Sequence changes in a minibinder against the flagellar chaperone FliS

The target is the flagellar secretion chaperone FliS from Cellvibrionales.

Target sequence: MKRRGAAGAYKKISEESLVETADSHELVSLLFRELFNSLSTAEDNFKTGDLVSMRNRITKASRILTGLQGGLDFEHGGEIAGNLAELYGYCIRRLLDSNSKGNVDGVIETKRLMLPIAEAWNTIKK

Starting binder sequence: MSEFDPEETVKKIAEAAKEAVKKAKEDDDDEDALKRLYYAFIPSYFRNSSRLRKFVRELVLGEPPQ

Backbone model:
Amino acid sequence: MKRRGAAGAYKKISEESLVETADSHELVSLLFRELFNSLSTAEDNFKTGDLVSMRNRITKASRILTGLQGGLDFEHGGEIAGNLAELYGYCIRRLLDSNSKGNVDGVIETKRLMLPIAEAWNTIKK
Amino acid sequence: MSEFDPEETVKKIAEAAKEAVKKAKEDDDDEDALKRLYYAFIPSYFRNSSRLRKFVRELVLGEPPQ
Repeated sequence: MKRRGAAGAYKKISEESLVETADSHELVSLLFRELFNSLSTAEDNFKTGDLVSMRNRITKASRILTGLQGGLDFEHGGEIAGNLAELYGYCIRRLLDSNSKGNVDGVIETKRLMLPIAEAWNTIKK
Repeated sequence: MSEFDPEETVKKIAEAAKEAVKKAKEDDDDEDALKRLYYAFIPSYFRNSSRLRKFVRELVLGEPPQ
């Protein structure tokens, strides 16, 4: 029996299976998780002086936020959709500023602002 | 920027989500507030679950090496 190899392969298959079977709420939750992972990794890269990696992680975070912002639906989502769109836009601008200047200020602010948003999303399913 | 208050905007969103969940728990037939939150958080492009899943797959599973 291949206990250790099978356990590693099983875990990887489980993560791939999660993405393929997740409902829309869980899929958005995975995007928020990856957003925070990217922002935290960018902070670590800044601390180690690896600005190339930091900028790559900022770009990934910006892609996630751009996707979440896509297609404003004020008709069905009302004022909350508008508030989210403006917040996402602000965070994207802050990330671009940090990318341009080679600092982490926009990363830190985006992480702080987005945490309550992700928590609010998780509350919807509870 | 002086024209936009991100802290206040976050508070508005969080309060709206908390209020909608509270109403749904107190009154089982008030799911309309939760539906509006759902529509607000999920952009129209991603209401097609295949598009949303493809995006998640790309960003979560297919991250390029550094």

None of these binders has been made or tested; the structures and the binding effects described here are all computed.

Trial 1 put three mutations into the first helix of the starting design, which served as the first incumbent: A14M, A16L and A17M. Scoring the trio suggests unchanged binding to the target. Met14 lay against target residues Pro116, Ile117 and Ala120, where Ala14 had made only slight contact with Ala120. Leu16 added Glu79 to the existing contact with Ile80, and Met17 still touched Ala120. Meanwhile the binder's Val10 lost Pro116 and Ile117, and its Val21 lost Thr123, so the new contacts were perhaps offset by the old ones given up. The incumbent stayed.

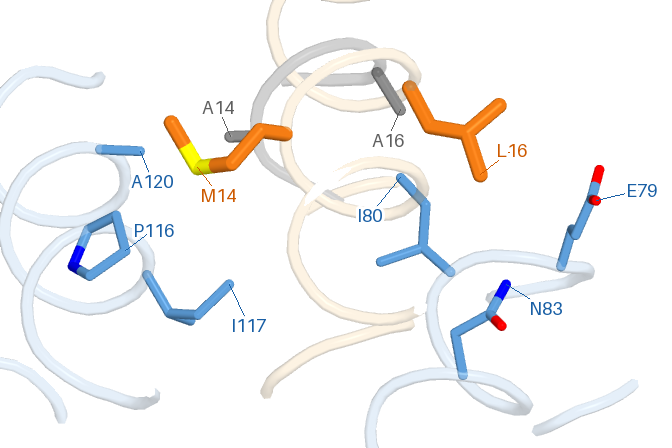
A14M and A16L in close-up, with the old side chains gray, the new ones orange and the target's residues, among them Glu79, Ile80, Pro116 and Ala120, blue. Dashes in these pictures mark polar contacts in a single prediction; a bond that most other predictions lack is treated as absent in the text.

Trial 2 made a single loop mutation, R47Y. Its consequence for complex formation with FliS was, by prediction, no difference. Arg47 had formed a salt bridge with the target's Asp73; Tyr47 instead made a hydrogen bond to Asp73 and rested against it. A polar aromatic side chain can probably stand in for the positive charge here. The incumbent was kept.

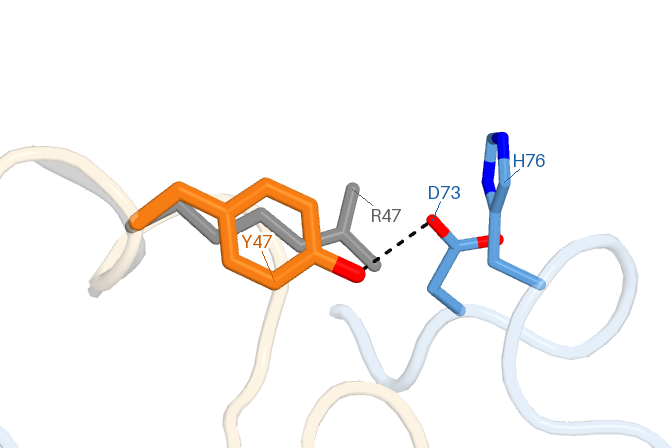
Close-up of R47Y with target residues Asp73 and His76.

Trial 3 combined V10M and I13V in the first helix with I42F in the loop after the second. The variant behaved as a compromised binder in the predictions. Met10 kept the target's Leu113, Pro116 and Ile117 but lost Leu87. Val13 lost Asn83, gained Ile80 and held on to Leu84 and Ile117. Phe42 added Ser24 to Val28 and Trp121, while the neighboring Pro43 lost Gly70. The smaller Val13 may fill its site less well than isoleucine, though the trial cannot separate the three changes. The incumbent remained in place.

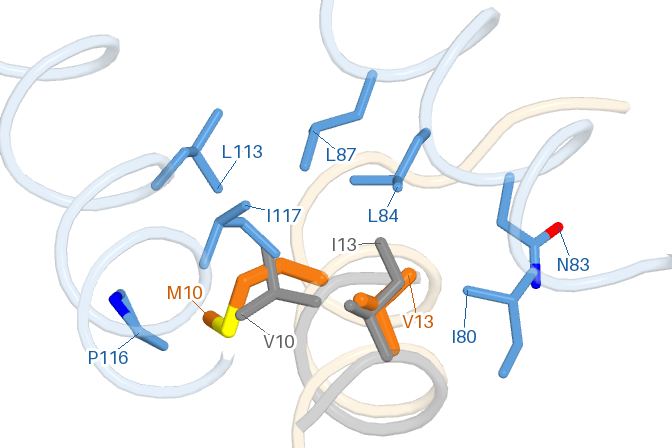
Close-up of V10M and I13V with target residues including Asn83, Leu84, Leu87 and Ile117.

Trial 4 changed charge on the first two helices with K18E, R36K and L37K. Against the incumbent, this variant loses on predicted affinity. Position 18 had no lasting contact with the target before or after, and Lys36 gave up only the faint touches Arg36 had made on His76 and Gly77. Leu37 had sat against the target's Ile80 and Ile124; Lys37 kept only Ile80. A charged side chain is probably a poor partner for two isoleucines. The incumbent was not replaced.

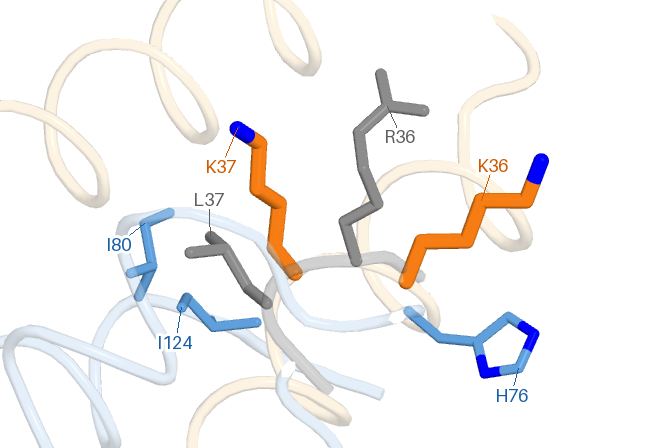
Close-up of R36K and L37K with target residues His76, Ile80 and Ile124.

Trial 5 brought together S44V and F46V in the loop and F55A in the third helix. The variant's predicted affinity for the target decreased by a large margin. Val44 gained a backbone-to-backbone hydrogen bond with the target's Gly71 and lay against it. Val46, however, lost the contact Phe46 had made with Gly67, and Ala55 lost everything Phe55 had touched: Leu31, Ile64 and Gly67. The binder's Glu58 also lost its salt bridge with Arg63. Removing two aromatic side chains probably left nonpolar target surface poorly covered. The incumbent held.

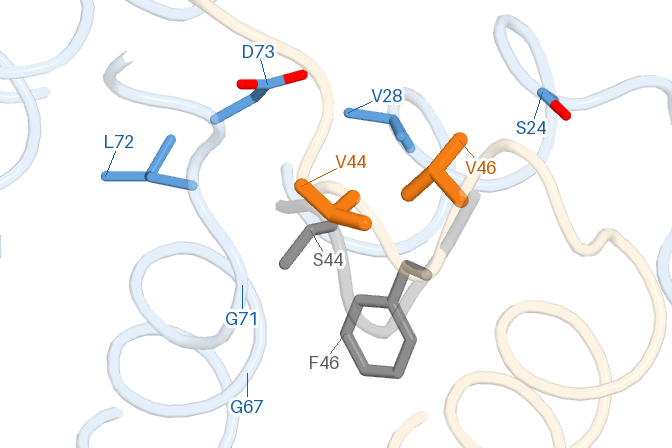
Close-up of S44V and F46V with target residues including Gly67, Gly71 and Asp73.

Trial 6 joined I42L and S44K in the loop with L59N in the third helix. Scoring the set suggests better binding to the target. Leu42 made less contact than Ile42, keeping only a light touch on the target's Val28. Lys44 formed a backbone-to-backbone hydrogen bond with Gly71 and lay against Asp73. Asn59 kept its backbone hydrogen bond to Lys60 and its contact with Ile64, and added a hydrogen bond to Arg63. Several contacts disappeared elsewhere, including the Glu58 salt bridge with Arg63. Lys44 may help because its charge is opposite to that of Asp73, but the three changes came together. All three were carried forward in the new incumbent.

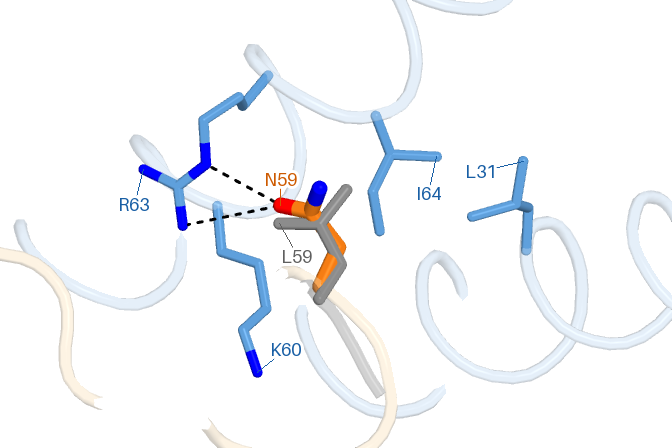
Close-up of L59N with target residues Leu31, Lys60, Arg63 and Ile64.

Trial 7 made one loop mutation, Y45R. Its consequence for complex formation with FliS was a predicted gain. Tyr45 had no lasting contact with the target, whereas the Arg45 side chain formed a hydrogen bond to the backbone of Gly67. The binder's Phe4 also regained Leu87, while Phe46 lost Gly67 and Arg47 no longer lay against Asp73. The likeliest reason is that arginine, long and polar, reached a backbone group that tyrosine had left unused. Y45R was carried forward.

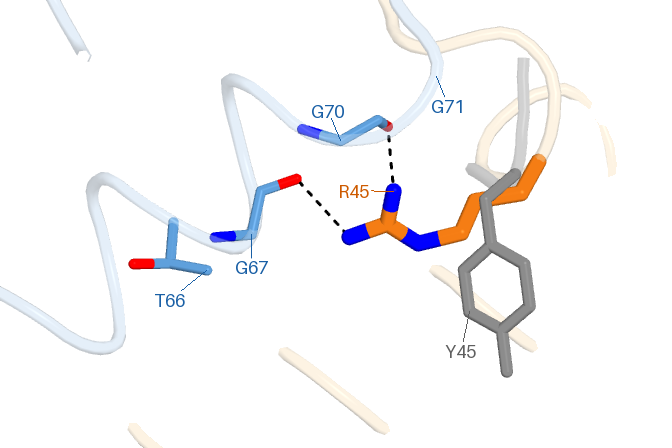
Close-up of Y45R with target residues Thr66, Gly67, Gly70 and Gly71.

Trial 8 combined L34A and Y38F in the second helix with K44S in the loop and N59M in the third helix. The variant behaved as a compromised binder in the predictions. Ala34 brushed the target's Ile124 much as Leu34 had. Phe38 kept Trp121 and Ile124 and added His25. Ser44 still bonded with the backbone of Gly71 but lost Asp73, and Met59 added Leu31 and Arg63 to its contact with Ile64. Losing the positive charge near Asp73 may have contributed, though no single change can be blamed. The incumbent stayed.

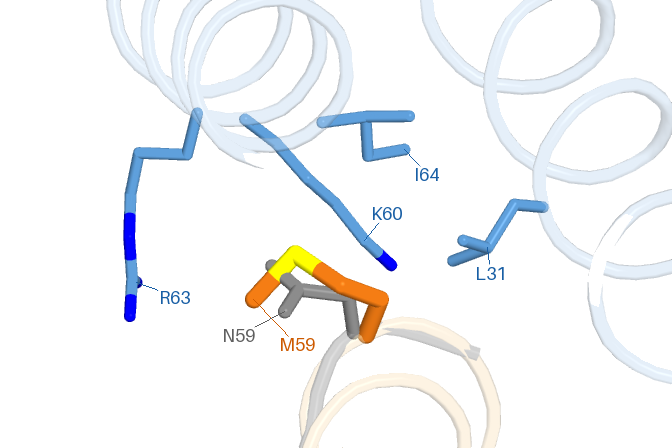
Close-up of N59M with target residues Leu31, Lys60, Arg63 and Ile64.

Trial 9 made the single mutation E31L in the second helix. Against the incumbent, it ties on predicted affinity. Neither Glu31 nor Leu31 of the binder had a lasting contact with the target, which probably explains why exchanging a charge for a nonpolar side chain mattered so little. The incumbent was kept.

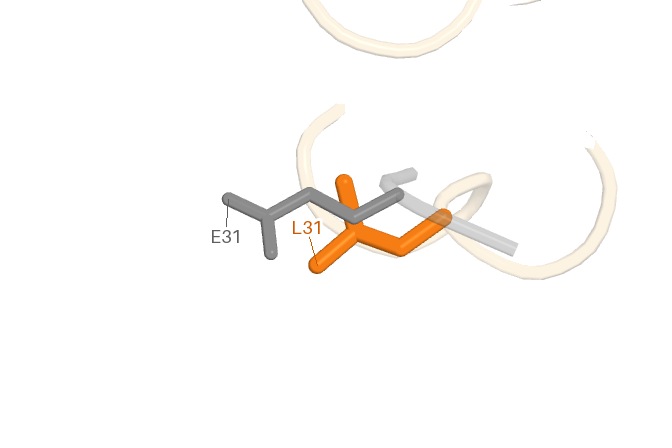
Close-up of E31L, with no target residue close enough to be drawn.

Trial 10 combined A14V in the first helix with L34I, L37T and Y38Q in the second. The variant's predicted affinity for the target increased. Val14 now touched the target's Pro116, and Ile34 lay against Ile124 and Lys125, where Leu34 had only grazed Ile124. Thr37 kept Ile124 but lost Ile80. Gln38 kept Tyr38's contacts with Trp121 and Ile124, and its side chain added a hydrogen bond to the backbone of Ile124. That pairing of nonpolar contact and hydrogen bond may be part of the gain, which the four changes share. All four were carried forward.

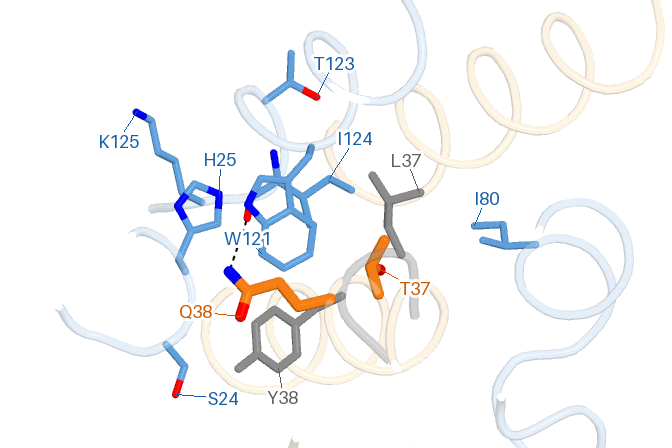
Close-up of L37T and Y38Q with target residues including Ile80, Trp121, Ile124 and Lys125.

Trial 11 brought together E7D and A16R in the first helix, Q38K in the second and P43S in the loop. Scoring the set suggests much poorer binding to the target. Asp7 preserved the salt bridge with the target's Arg112, and Arg16 gained one with Glu79. Lys38 kept Trp121 and Ile124 but lost the hydrogen bond to the backbone of Ile124. Ser43 bonded to the backbone of Gly70 but lost Leu68 and Gly71, and Arg45 lost its hydrogen bonds to the backbone of Gly67 and Gly70. The new polar contacts apparently did not make up for those losses. The incumbent remained.

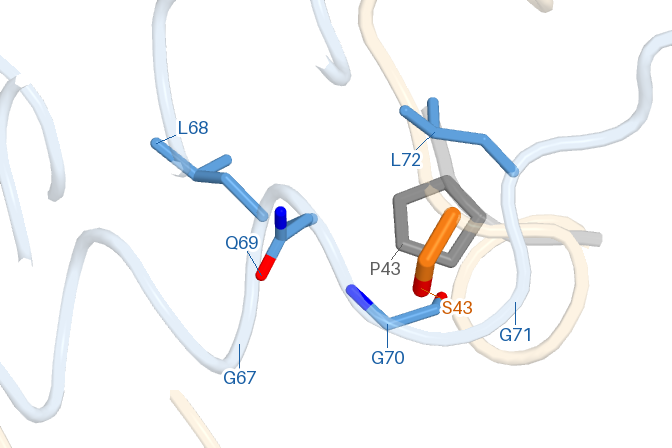
Close-up of P43S with target residues including Leu68, Gly70 and Gly71.

Trial 12 tested Q38E alone, in the second helix. Its consequence for complex formation with FliS was a predicted loss. Glu38 still lay against the target's Trp121 and Ile124, but the hydrogen bond to the backbone of Ile124 was gone. Nearby, the binder's Ala17 and Ile34 also lost Ile124. A full negative charge probably suits this largely nonpolar spot less well than glutamine's neutral amide. The incumbent held.

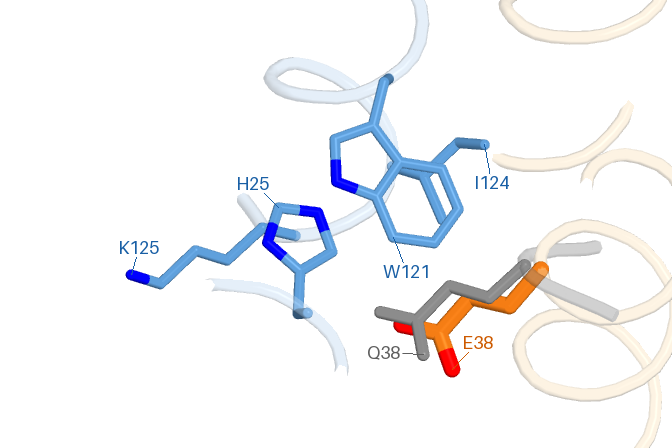
Close-up of Q38E with target residues His25, Trp121, Ile124 and Lys125.

Trial 13 made the single mutation I13W in the first helix. The variant behaved as a badly compromised binder in the predictions. Trp13 had plenty of contacts: a side-chain hydrogen bond to the backbone of the target's Ile80, and packing against Ile80, Asn83, Leu84, Ile117 and Ala120. It lost Leu87, however, while Val10 lost Ile117, and Ala17 and Ile34 both lost Ile124. The indole is probably too bulky here and disturbs its neighbors. The incumbent was not replaced.

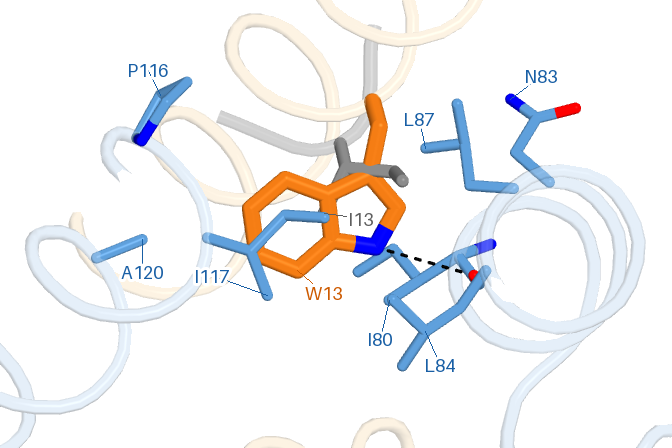
Close-up of I13W with target residues including Ile80, Leu84, Leu87 and Ala120.

Trial 14 combined K25E in the first helix with I34L and T37I in the second. Against the incumbent, the variant loses on predicted affinity. Position 25 had no lasting contact either way. Leu34 kept the target's Ile124 but lost Lys125, while Ile37 regained Ile80 alongside Ile124. Elsewhere, Gln38 lost its hydrogen bond to the backbone of Ile124, Ile13 lost Leu87 and Phe41 lost Ile80. The extra nonpolar contact at position 37 evidently did not compensate, and the contacts do not show which change did the harm. The incumbent stayed.

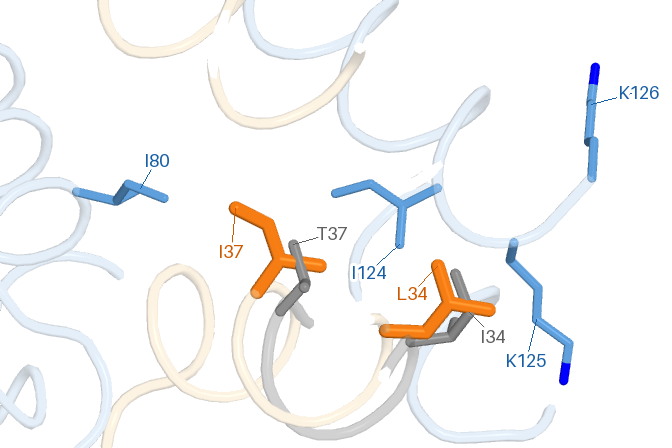
Close-up of I34L and T37I with target residues Ile80, Ile124, Lys125 and Lys126.

Trial 15 joined Q38F in the second helix with R53E and V56W in the third. The variant's predicted affinity for the target decreased sharply, and the modelled binding position shifted. Phe38 touched Thr21, His25, Trp121 and Ile124 but could not keep glutamine's hydrogen bond. Arg53 had bonded through its side chain to the backbone of the target's Val19, Glu20 and Ala22; Glu53 kept only a contact with Leu27. Trp56 lost Val19 and Leu27 while gaining Leu30. Placing a negative charge near the target's Glu20 was probably unfavorable, though the trial does not isolate it. The incumbent was kept.

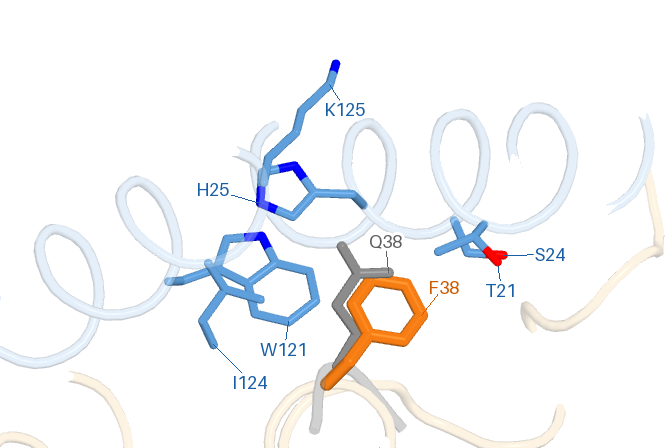
Close-up of Q38F with target residues including Thr21, His25, Trp121 and Ile124.

Trial 16 combined I13A in the first helix, F41M in the second and R47E in the loop. Scoring the set suggests poorer binding to the target. Ala13 kept only Leu84 of the four target residues Ile13 had touched, losing Asn83, Leu87 and Ile117. Met41 kept Leu84 and Trp121 but lost Ile80 and Ile124. Glu47 replaced a salt bridge with a negative charge close to the target's own Asp73, a likely repulsion, although the other two changes may also have cost affinity. The incumbent remained.

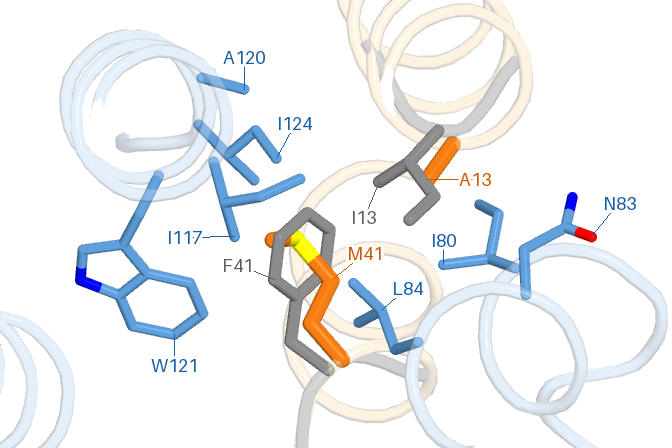
Close-up of I13A and F41M with target residues including Ile80, Leu84, Ile117 and Trp121.

Trial 17 made the single mutation S49M at the third helix. Its consequence for complex formation with FliS was, by prediction, no difference. Ser49 had lightly touched the target's Ser24 and Leu27; Met49 lay against Asp23 and Ser24 instead. The longer side chain probably gained too little new contact to matter. The incumbent stayed.

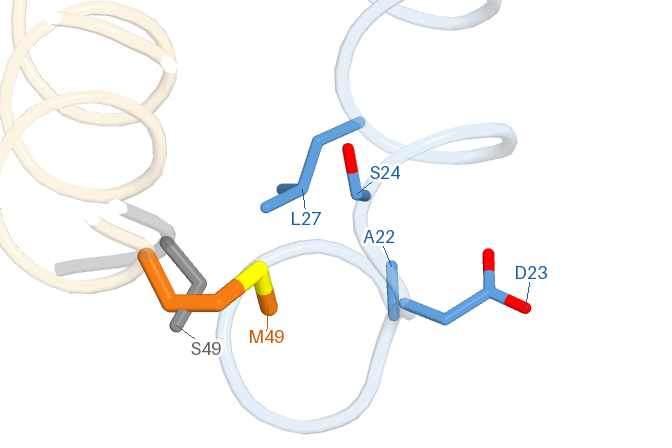
Close-up of S49M with target residues Ala22, Asp23, Ser24 and Leu27.

The best design overall was therefore the one from trial 10, predicted to bind far better than the start. It carries A14V, L34I, L37T, Y38Q, I42L, S44K, Y45R and L59N.

Final binder sequence: MSEFDPEETVKKIVEAAKEAVKKAKEDDDDEDAIKRTQYAFLPKRFRNSSRLRKFVRENVLGEPPQ

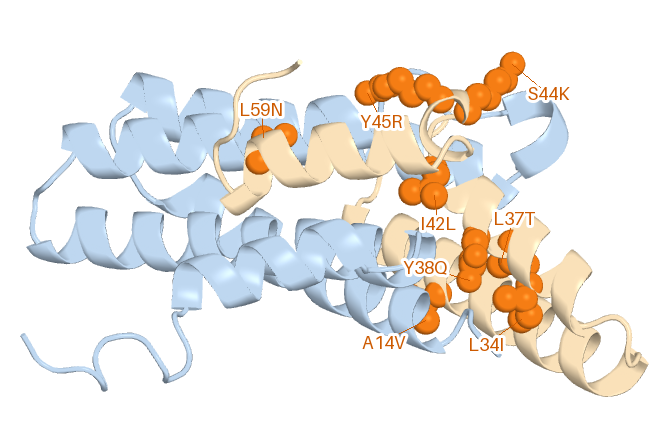
The whole final complex, with FliS in pale blue, the binder in pale orange and the side chains that differ from the start as orange spheres.

For this target, the predictions favor a binder whose first two helices present mostly nonpolar side chains of fitted size. Position 13 is the clearest case. Isoleucine reaches Asn83, Leu84, Leu87 and Ile117 of the target; tryptophan alone was much worse, and valine and alanine appeared only in losing combinations. Phe41 covers a neighboring nonpolar patch, and its one replacement, methionine, also came in a losing set.

Position 38 wants a side chain that can lie against Trp121 and Ile124 while bonding to the backbone of Ile124. Glutamine does both. Glutamate alone was worse, and lysine and phenylalanine fell in losing groups. At position 37, threonine came with a gain, while lysine and isoleucine came with losses, so a charge is best avoided there and added greasiness is no sure help.

The loop wants polar reach and positive charge near Gly67 and Asp73. Arg45 has the firmest support, having been tested alone. Lys44 arrived with a gain and left with a loss, each time in company. Position 47 accepts arginine or tyrosine, while glutamate, which places like charges together, is a poor bet. Pro43 and Phe46 are best kept, though neither was tested alone.

On the third helix, Phe55, Arg53 and Val56 cover Leu31, the backbone around Glu20, and Val19 with Leu27. Replacing them coincided with large losses, again in combinations. Asn59 is favored over leucine or methionine on similarly shared evidence.

Positions 31 and 49 tolerated change when tested alone, so they offer freedom but little predicted affinity. The broader caution is that more contacts did not reliably mean better predicted binding: a bulky or charged newcomer could make its own contacts while its neighbors lost theirs.